Client: The target is a type II toxin-antitoxin system RelE/ParE family toxin from unclassified Reichenbachiella, possibly one domain of it: MALQVNWSPLAQDKRKSILAFWIENNGDHSYSLKFNSLFKEATTQLSKFPYIGRPSDIPGVRIKIVRDYLLFYEDTKFTIEILTIWDSRQDPTNLKIDS

The starting nanobody, numbered sequentially along its chain, is: QVQLVESGGGLVQAGGSLRLSCAASGNIFIILQGGWYRQTPGSQRELVATIGPATKGEAGNTNYVDSVKGRFTISGDNAKNTVYLQMSSLKPEDTAVYYCNLIILNRRTREEYSYWGQGTQVTVSS

Predicted complex (target, then binder):
Amino acid sequence: MALQVNWSPLAQDKRKSILAFWIENNGDHSYSLKFNSLFKEATTQLSKFPYIGRPSDIPGVRIKIVRDYLLFYEDTKFTIEILTIWDSRQDPTNLKIDS
Amino acid sequence: QVQLVESGGGLVQAGGSLRLSCAASGNIFIILQGGWYRQTPGSQRELVATIGPATKGEAGNTNYVDSVKGRFTISGDNAKNTVYLQMSSLKPEDTAVYYCNLIILNRRTREEYSYWGQGTQVTVSS
Repeated sequence: MALQVNWSPLAQDKRKSILAFWIENNGDHSYSLKFNSLFKEATTQLSKFPYIGRPSDIPGVRIKIVRDYLLFYEDTKFTIEILTIWDSRQDPTNLKIDS
Repeated sequence: QVQLVESGGGLVQAGGSLRLSCAASGNIFIILQGGWYRQTPGSQRELVATIGPATKGEAGNTNYVDSVKGRFTISGDNAKNTVYLQMSSLKPEDTAVYYCNLIILNRRTREEYSYWGQGTQVTVSS
């Protein structure tokens, strides 16, 4: 039986930012639609197979790799909780440093 | 509450080596990125190196400012919540206060937080 997938507010914001980045970077919606589909496919897989993600150092927290993005999640008896998305290729020039 | 404990700074002759450590203490959390920055008086804080999250069997992605490539190595020990900066072939221009930065996902609040250490002085004499 598939678990319910819940996205934290942080993970939702990260997903929105990722999709917006690809629209701006590519000048059209093709990549953003592709990544939106990939995120849906990944979370659907997690809903059915919660243990397929790589373990992290924190018990109960796993990582599902989606291209260059890391979906940090945990499972409960009834849910898959998407905690955040991290860009594995994050360049220091993209980091915000306090002004 | 997360506290960062930096160590390993000091005085060293040019060509020497130092290893900086930054250990995070506190509640259960996930380190998404570790970083080292440096600053001299009158200048903006400069990125030195970053390391992203590790997965099982794979170290996190690293990035370096050009001036330290080949001389500095950033690494992490996820079991100890610690990030290191191995500095080799040190030059007088590496003299600065070095700051650790960690970006942490707090599992309980489900928010990301950026924490800074107090800084450790590195002085390279000629």

Consultant: All structures and outcomes here are predicted, not measured.

Client: What do T55H in CDR2 and R110N in CDR3 do to the starting design, our parent?

Consultant: The pair ranks lower. H55 keeps the hydrogen bond to target R54. N110 hydrogen-bonds to target S8 but gives up arginine's salt bridges to target E74 and E81. The lost charge pairing is a plausible cause, though neither substitution is isolated.

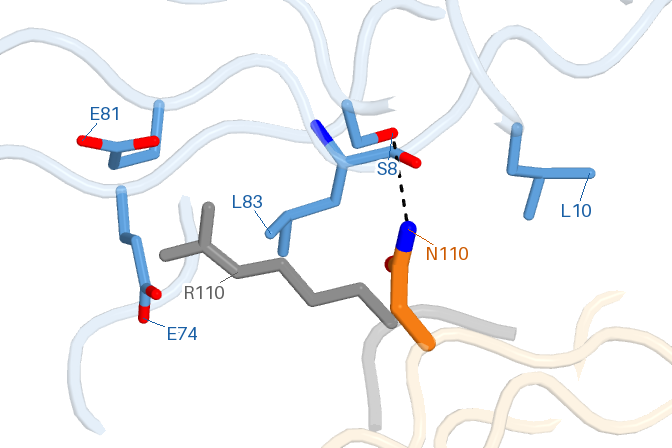
R110N near target S8, E74 and E81, with the old side chain gray, the new one orange and target residues blue. These views use one predicted model apiece and draw its polar contacts as dashes; a bond that most other predictions lack is treated as absent in the text.

Client: What about L32F in CDR1 with L105F in CDR3?

Consultant: The modelled interaction gets much weaker. F32 still lies against target F72, T84 and W86, and F105 adds target L10 to its L83 contact. However, binder E112 loses its hydrogen bond to target T84, and other packing loosens. The rings may crowd their neighbours.

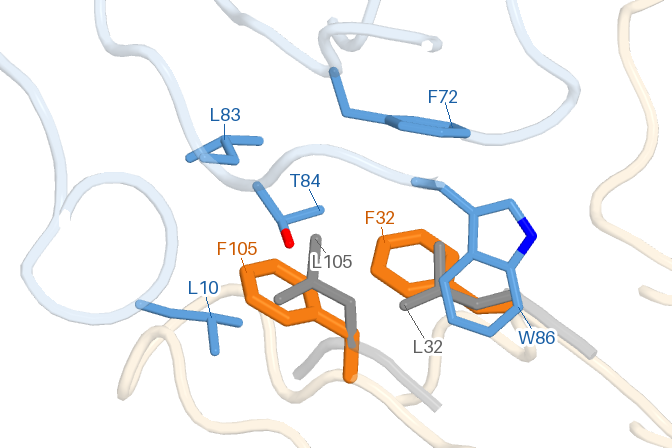
L32F and L105F with target L10, F72, L83, T84 and W86.

Client: And T55S with R107D in CDR3?

Consultant: The ranking barely moves, so the parent stays. S55 loses the hydrogen bond to target R54, and D107 abandons all of arginine's contacts, including a salt bridge to target E74. Binder F29 moves onto target I58 and V61, perhaps compensating.

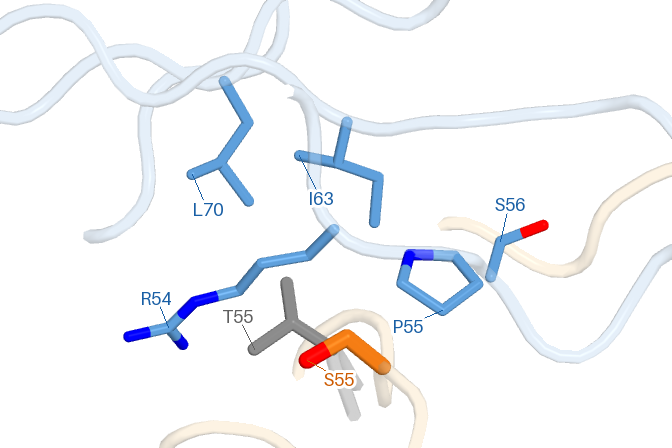
T55S near target R54 and I63.

Client: How does L32R fare with P53V in CDR2?

Consultant: It underperforms badly in silico, with no reliable binding pose. Both original residues rest on target F72 and W86. Burying a charge against those rings could be costly, as could losing proline's rigidity.

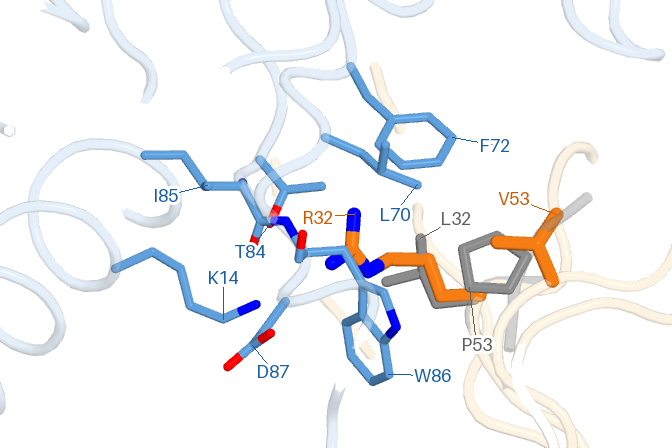
L32R and P53V, laid onto the parent's pose, by target F72 and W86.

Client: What does E112G in CDR3 do alone?

Consultant: It ranks far lower, and its placement on the target becomes uncertain. The glutamate packs against target L10, forms a salt bridge with K14 and hydrogen-bonds to T84. Glycine offers no side chain and loosens the backbone, so E112 looks like an anchor.

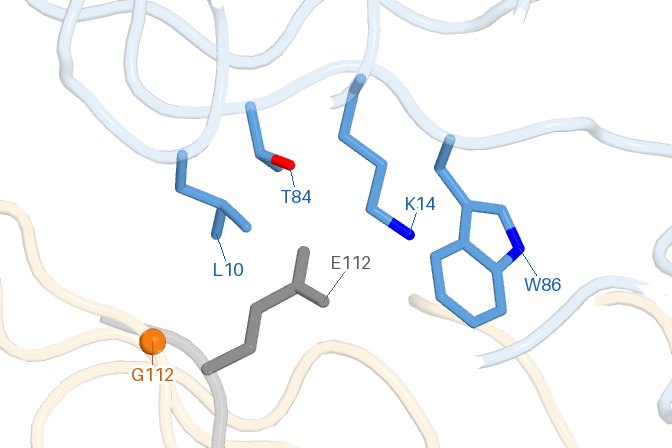
E112G with target L10, K14 and T84.

Client: And F29G in CDR1 with A54L in CDR2?

Consultant: They perform about as well as the parent, which stays. Binder position 29 only grazes target I58 either way, while position 54 shifts from brushing target I63 to brushing D57. Both seem peripheral here.

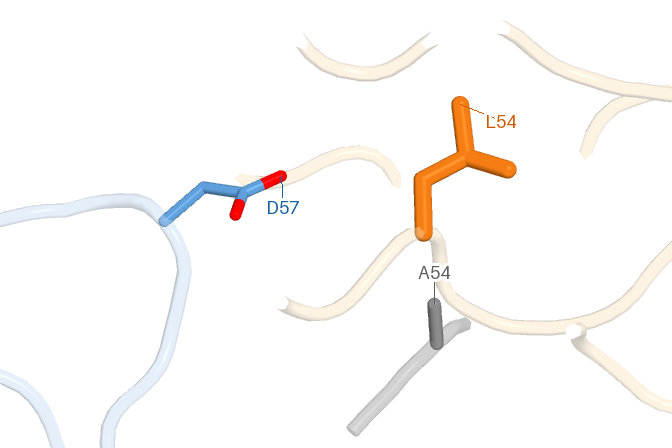
A54L beside target D57.

Client: What follows from T50L and K56W in CDR2?

Consultant: The modelled interaction gets weaker. L50 settles against target P92 and L95, improving on threonine's slight touch. W56, however, loses lysine's packing on target P55 and only skims D57, while some CDR3 packing goes too. The losses may outweigh the gain.

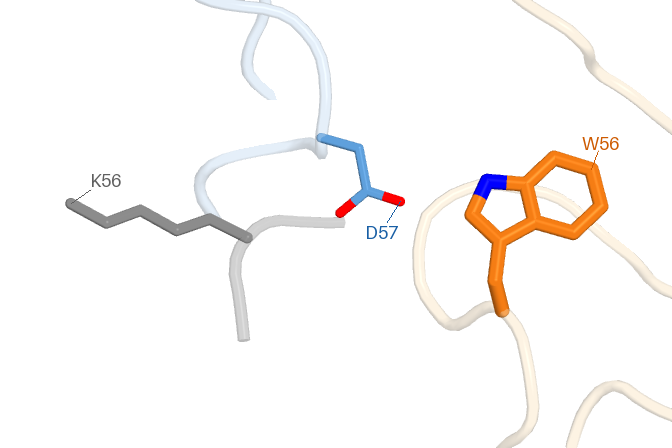
K56W near target D57, with the old binder laid onto the new pose.

Client: How about Q33N in CDR1 with T50R?

Consultant: This pair outperforms the parent in silico and replaces it. N33 stays on target W86, while arginine's long chain reaches target P92 and L95. Binder N101, I103 and S114 also gain contacts around target L95 and I97. A better hold on the target's C-terminal tail probably helps, though the credit is shared.

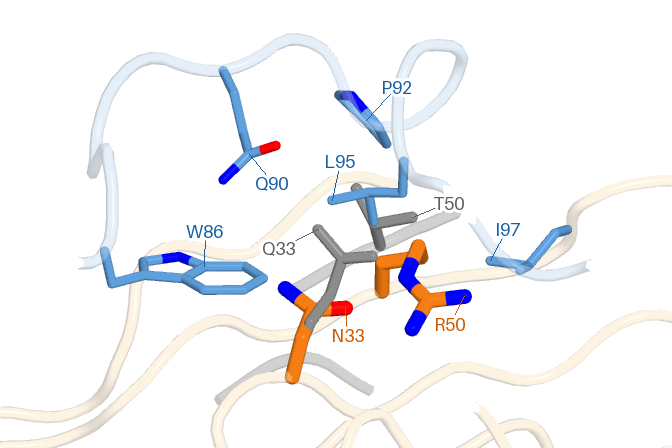
Q33N and T50R with target W86, P92 and L95.

Client: On that parent, what do L32W and A54K do?

Consultant: They rank far lower, even though K54 forms a salt bridge with target D57. W32 reaches target I58 and L83 but leaves W86. Binder N33 also leaves that tryptophan, and binder I30 loses target V61 and F72. The large ring seems to unsettle CDR1.

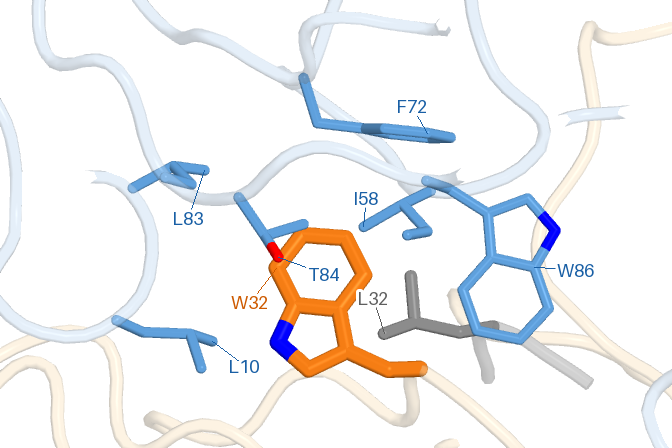
L32W among target I58, F72, L83, T84 and W86.

Client: And L32F with A54V?

Consultant: The modelled interaction becomes much weaker. F32 keeps leucine's partners and V54 meets target D57, but binder L105 loses target T84 and binder R107 loses its bond to target P59's backbone. These repeated drops suggest that position 32 suits leucine, although it never changes alone.

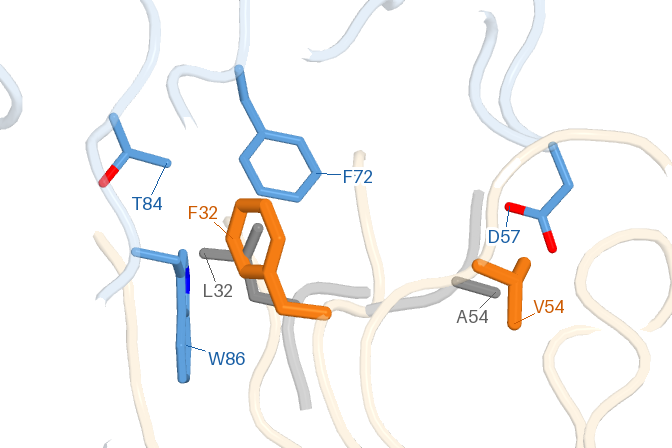
L32F and A54V with target D57, F72, T84 and W86.

Client: What about R50T with A54G?

Consultant: That trial underperforms in silico. Threonine no longer holds target P92 and L95, and binder N101 and S114 release target I97. G54, like alanine, makes only glancing contact, so the shorter side chain at 50 is the likelier cause.

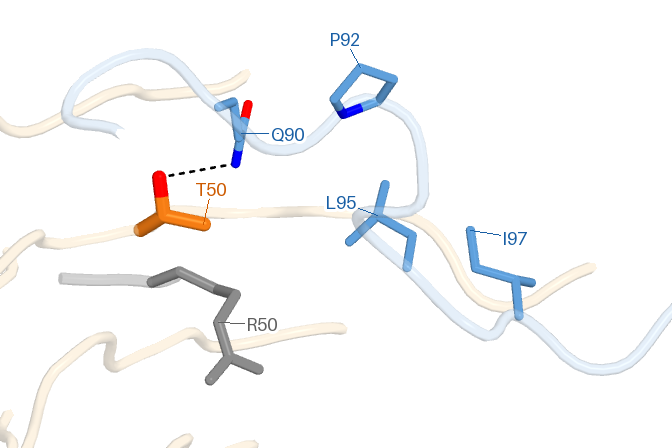
R50T near target P92, L95 and I97.

Client: And A54G with T55I?

Consultant: The ranking is essentially unchanged, and the parent stays. I55 rests on target R54 as threonine does, G54 stays marginal, and binder P53 loses target L70. Extra hydrophobicity at 55 brings no evident benefit.

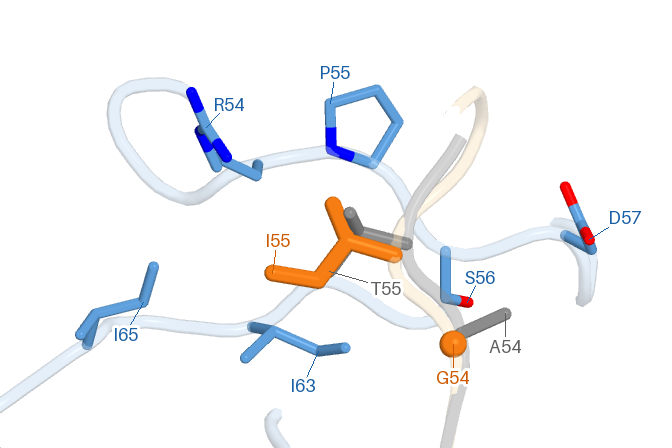
T55I and A54G near target R54 and I63.

Client: How do A54S and T55P fare?

Consultant: They rank higher and are carried forward. S54 only brushes target I63, but the new proline packs against both target R54 and I63, and binder K56 gains target S56. Proline may hold CDR2 in a suitable shape, though serine could contribute.

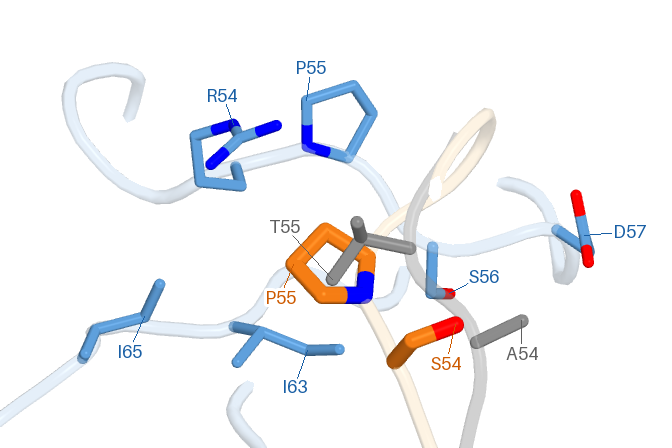
T55P and A54S near target R54, S56 and I63.

Client: What if those become S54N and P55L?

Consultant: The modelled interaction gets weaker. N54 remains marginal and L55 keeps proline's partners, so local contacts explain little. Framework residues L47 and N61 lose target P92 and S88 respectively, which would fit a shift once the loop is less constrained.

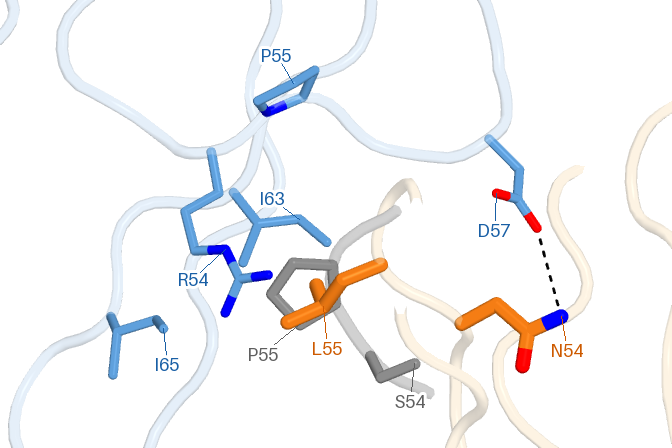
P55L and S54N near target R54, D57 and I63.

Client: And F29V with I103Y in CDR3?

Consultant: This variant ranks lower. V29, like phenylalanine, hardly meets target I58. Y103 keeps isoleucine's contacts with target W86 and L95, but binder R50 loses that leucine and binder L47 loses target P92. Tyrosine may be too bulky here.

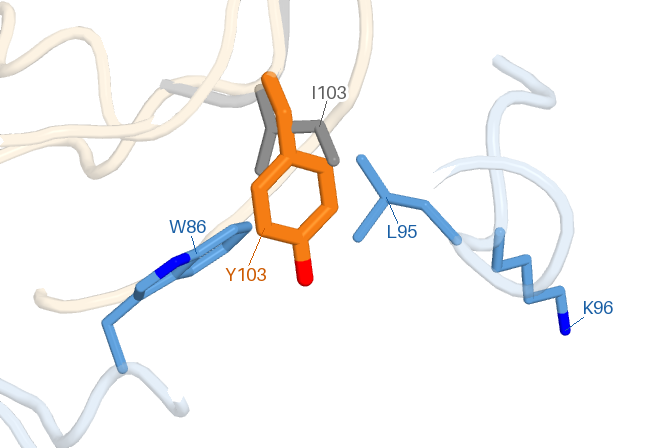
I103Y with target W86 and L95.

Client: What does L105V do by itself?

Consultant: It underperforms the parent in silico. Leucine covers target L83 and T84, whereas valine touches L10 instead. Valine is also hydrophobic, so reach and shape probably matter on this strand.

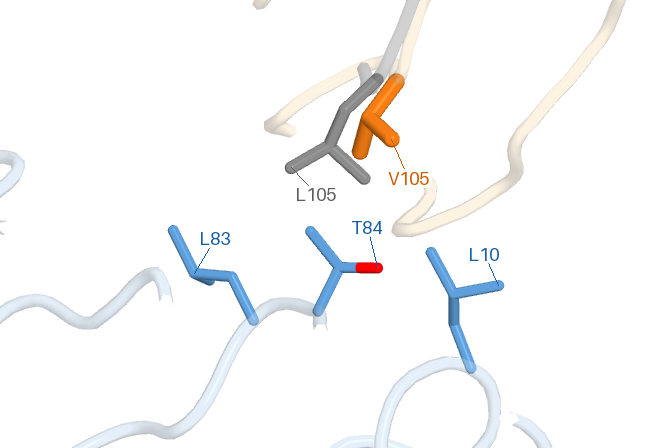
L105V with target L10, L83 and T84.

Client: And S114P in CDR3?

Consultant: The modelled interaction gets stronger, making this the parent. Serine's hydrogen bond to target I97's backbone goes, but proline packs along target K96, I97, D98 and S99. Binder N101 now bonds to that backbone, and binder W116 to target D98. The ring seems to give the tail a firm surface to lie on.

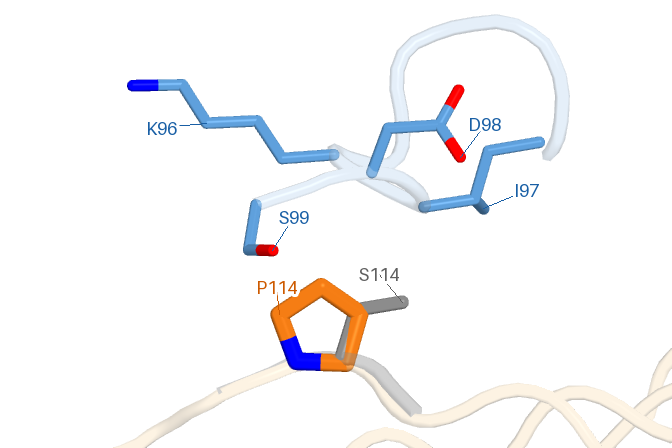
S114P against target K96, I97, D98 and S99.

Client: What about F29M with N101K in CDR3?

Consultant: They rank far lower. M29 makes only faint contacts. K101 loses asparagine's packing and backbone hydrogen bond at target I97, while binder Y37 and R50 lose target I97 and L95 respectively. A long, charged side chain probably disrupts the tail's seating.

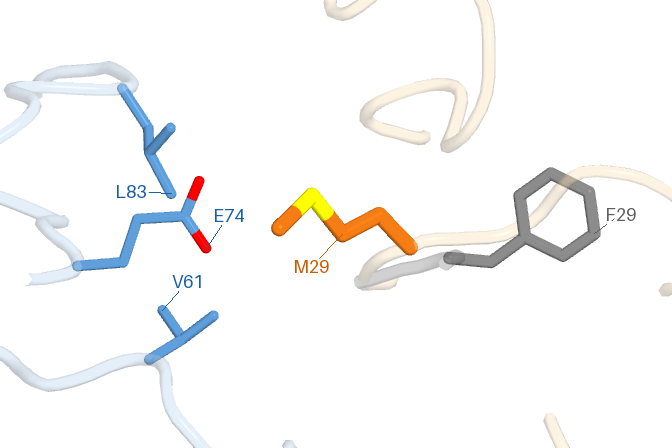
F29M near target V61, E74 and L83.

Client: And N101Q alone?

Consultant: It underperforms sharply in silico. Glutamine keeps the amide, but with one extra methylene it loses the hydrogen bond and only grazes target K96 and I97. Binder P114 loses both residues too. This site apparently needs asparagine's shorter reach.

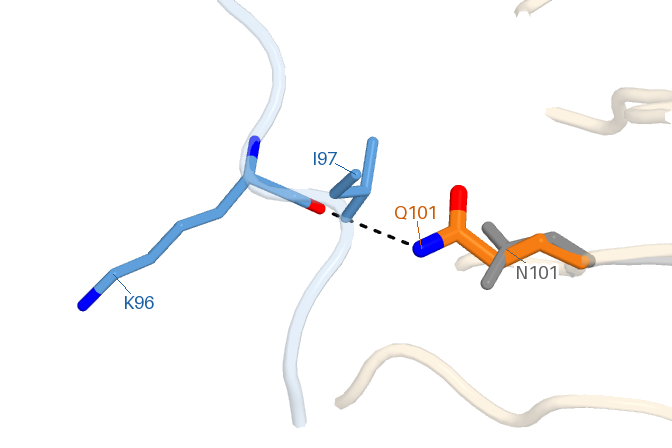
N101Q near target K96 and I97.

Client: Which design is best overall?

Consultant: The one carrying Q33N, T50R, A54S, T55P and S114P ranks far higher than the start, with a confidently predicted interface: QVQLVESGGGLVQAGGSLRLSCAASGNIFIILNGGWYRQTPGSQRELVARIGPSPKGEAGNTNYVDSVKGRFTISGDNAKNTVYLQMSSLKPEDTAVYYCNLIILNRRTREEYPYWGQGTQVTVSS

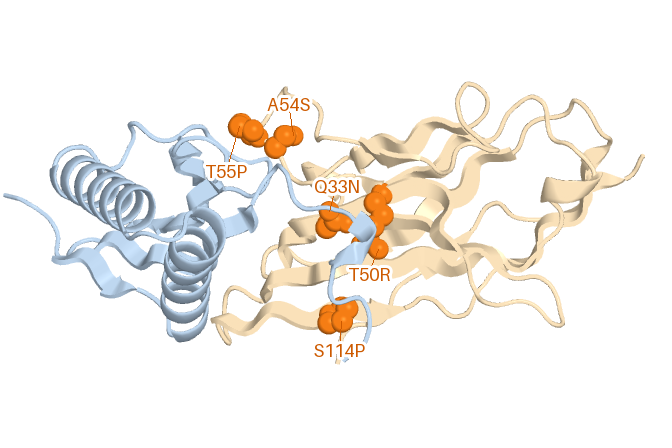
The final complex, target pale blue and binder pale orange, with side chains that differ from the start as orange spheres.

Client: So what does this target want from a binder?

Consultant: The predictions favor moderately sized hydrophobic residues on the target's strands: binder L32 and P53 against F72 and W86, binder I103 against W86, and binder L105 against L83 and T84. They also favor complementary charges, with binder E112 facing target K14 and, less certainly, binder R110 facing target E74 and E81.

Along the target's tail, they favor the reach of binder R50, the short amide of binder N101 and the ring of binder P114. Proline also appears to suit binder position 55, beside target R54 and I63, while binder positions 29 and 54 seem more tolerant.

They argue against shortening binder residues 105 or 112 and against lengthening 101. On evidence from paired substitutions, they also disfavor charge at binder position 32 and aromatic bulk at 32, 103 or 105.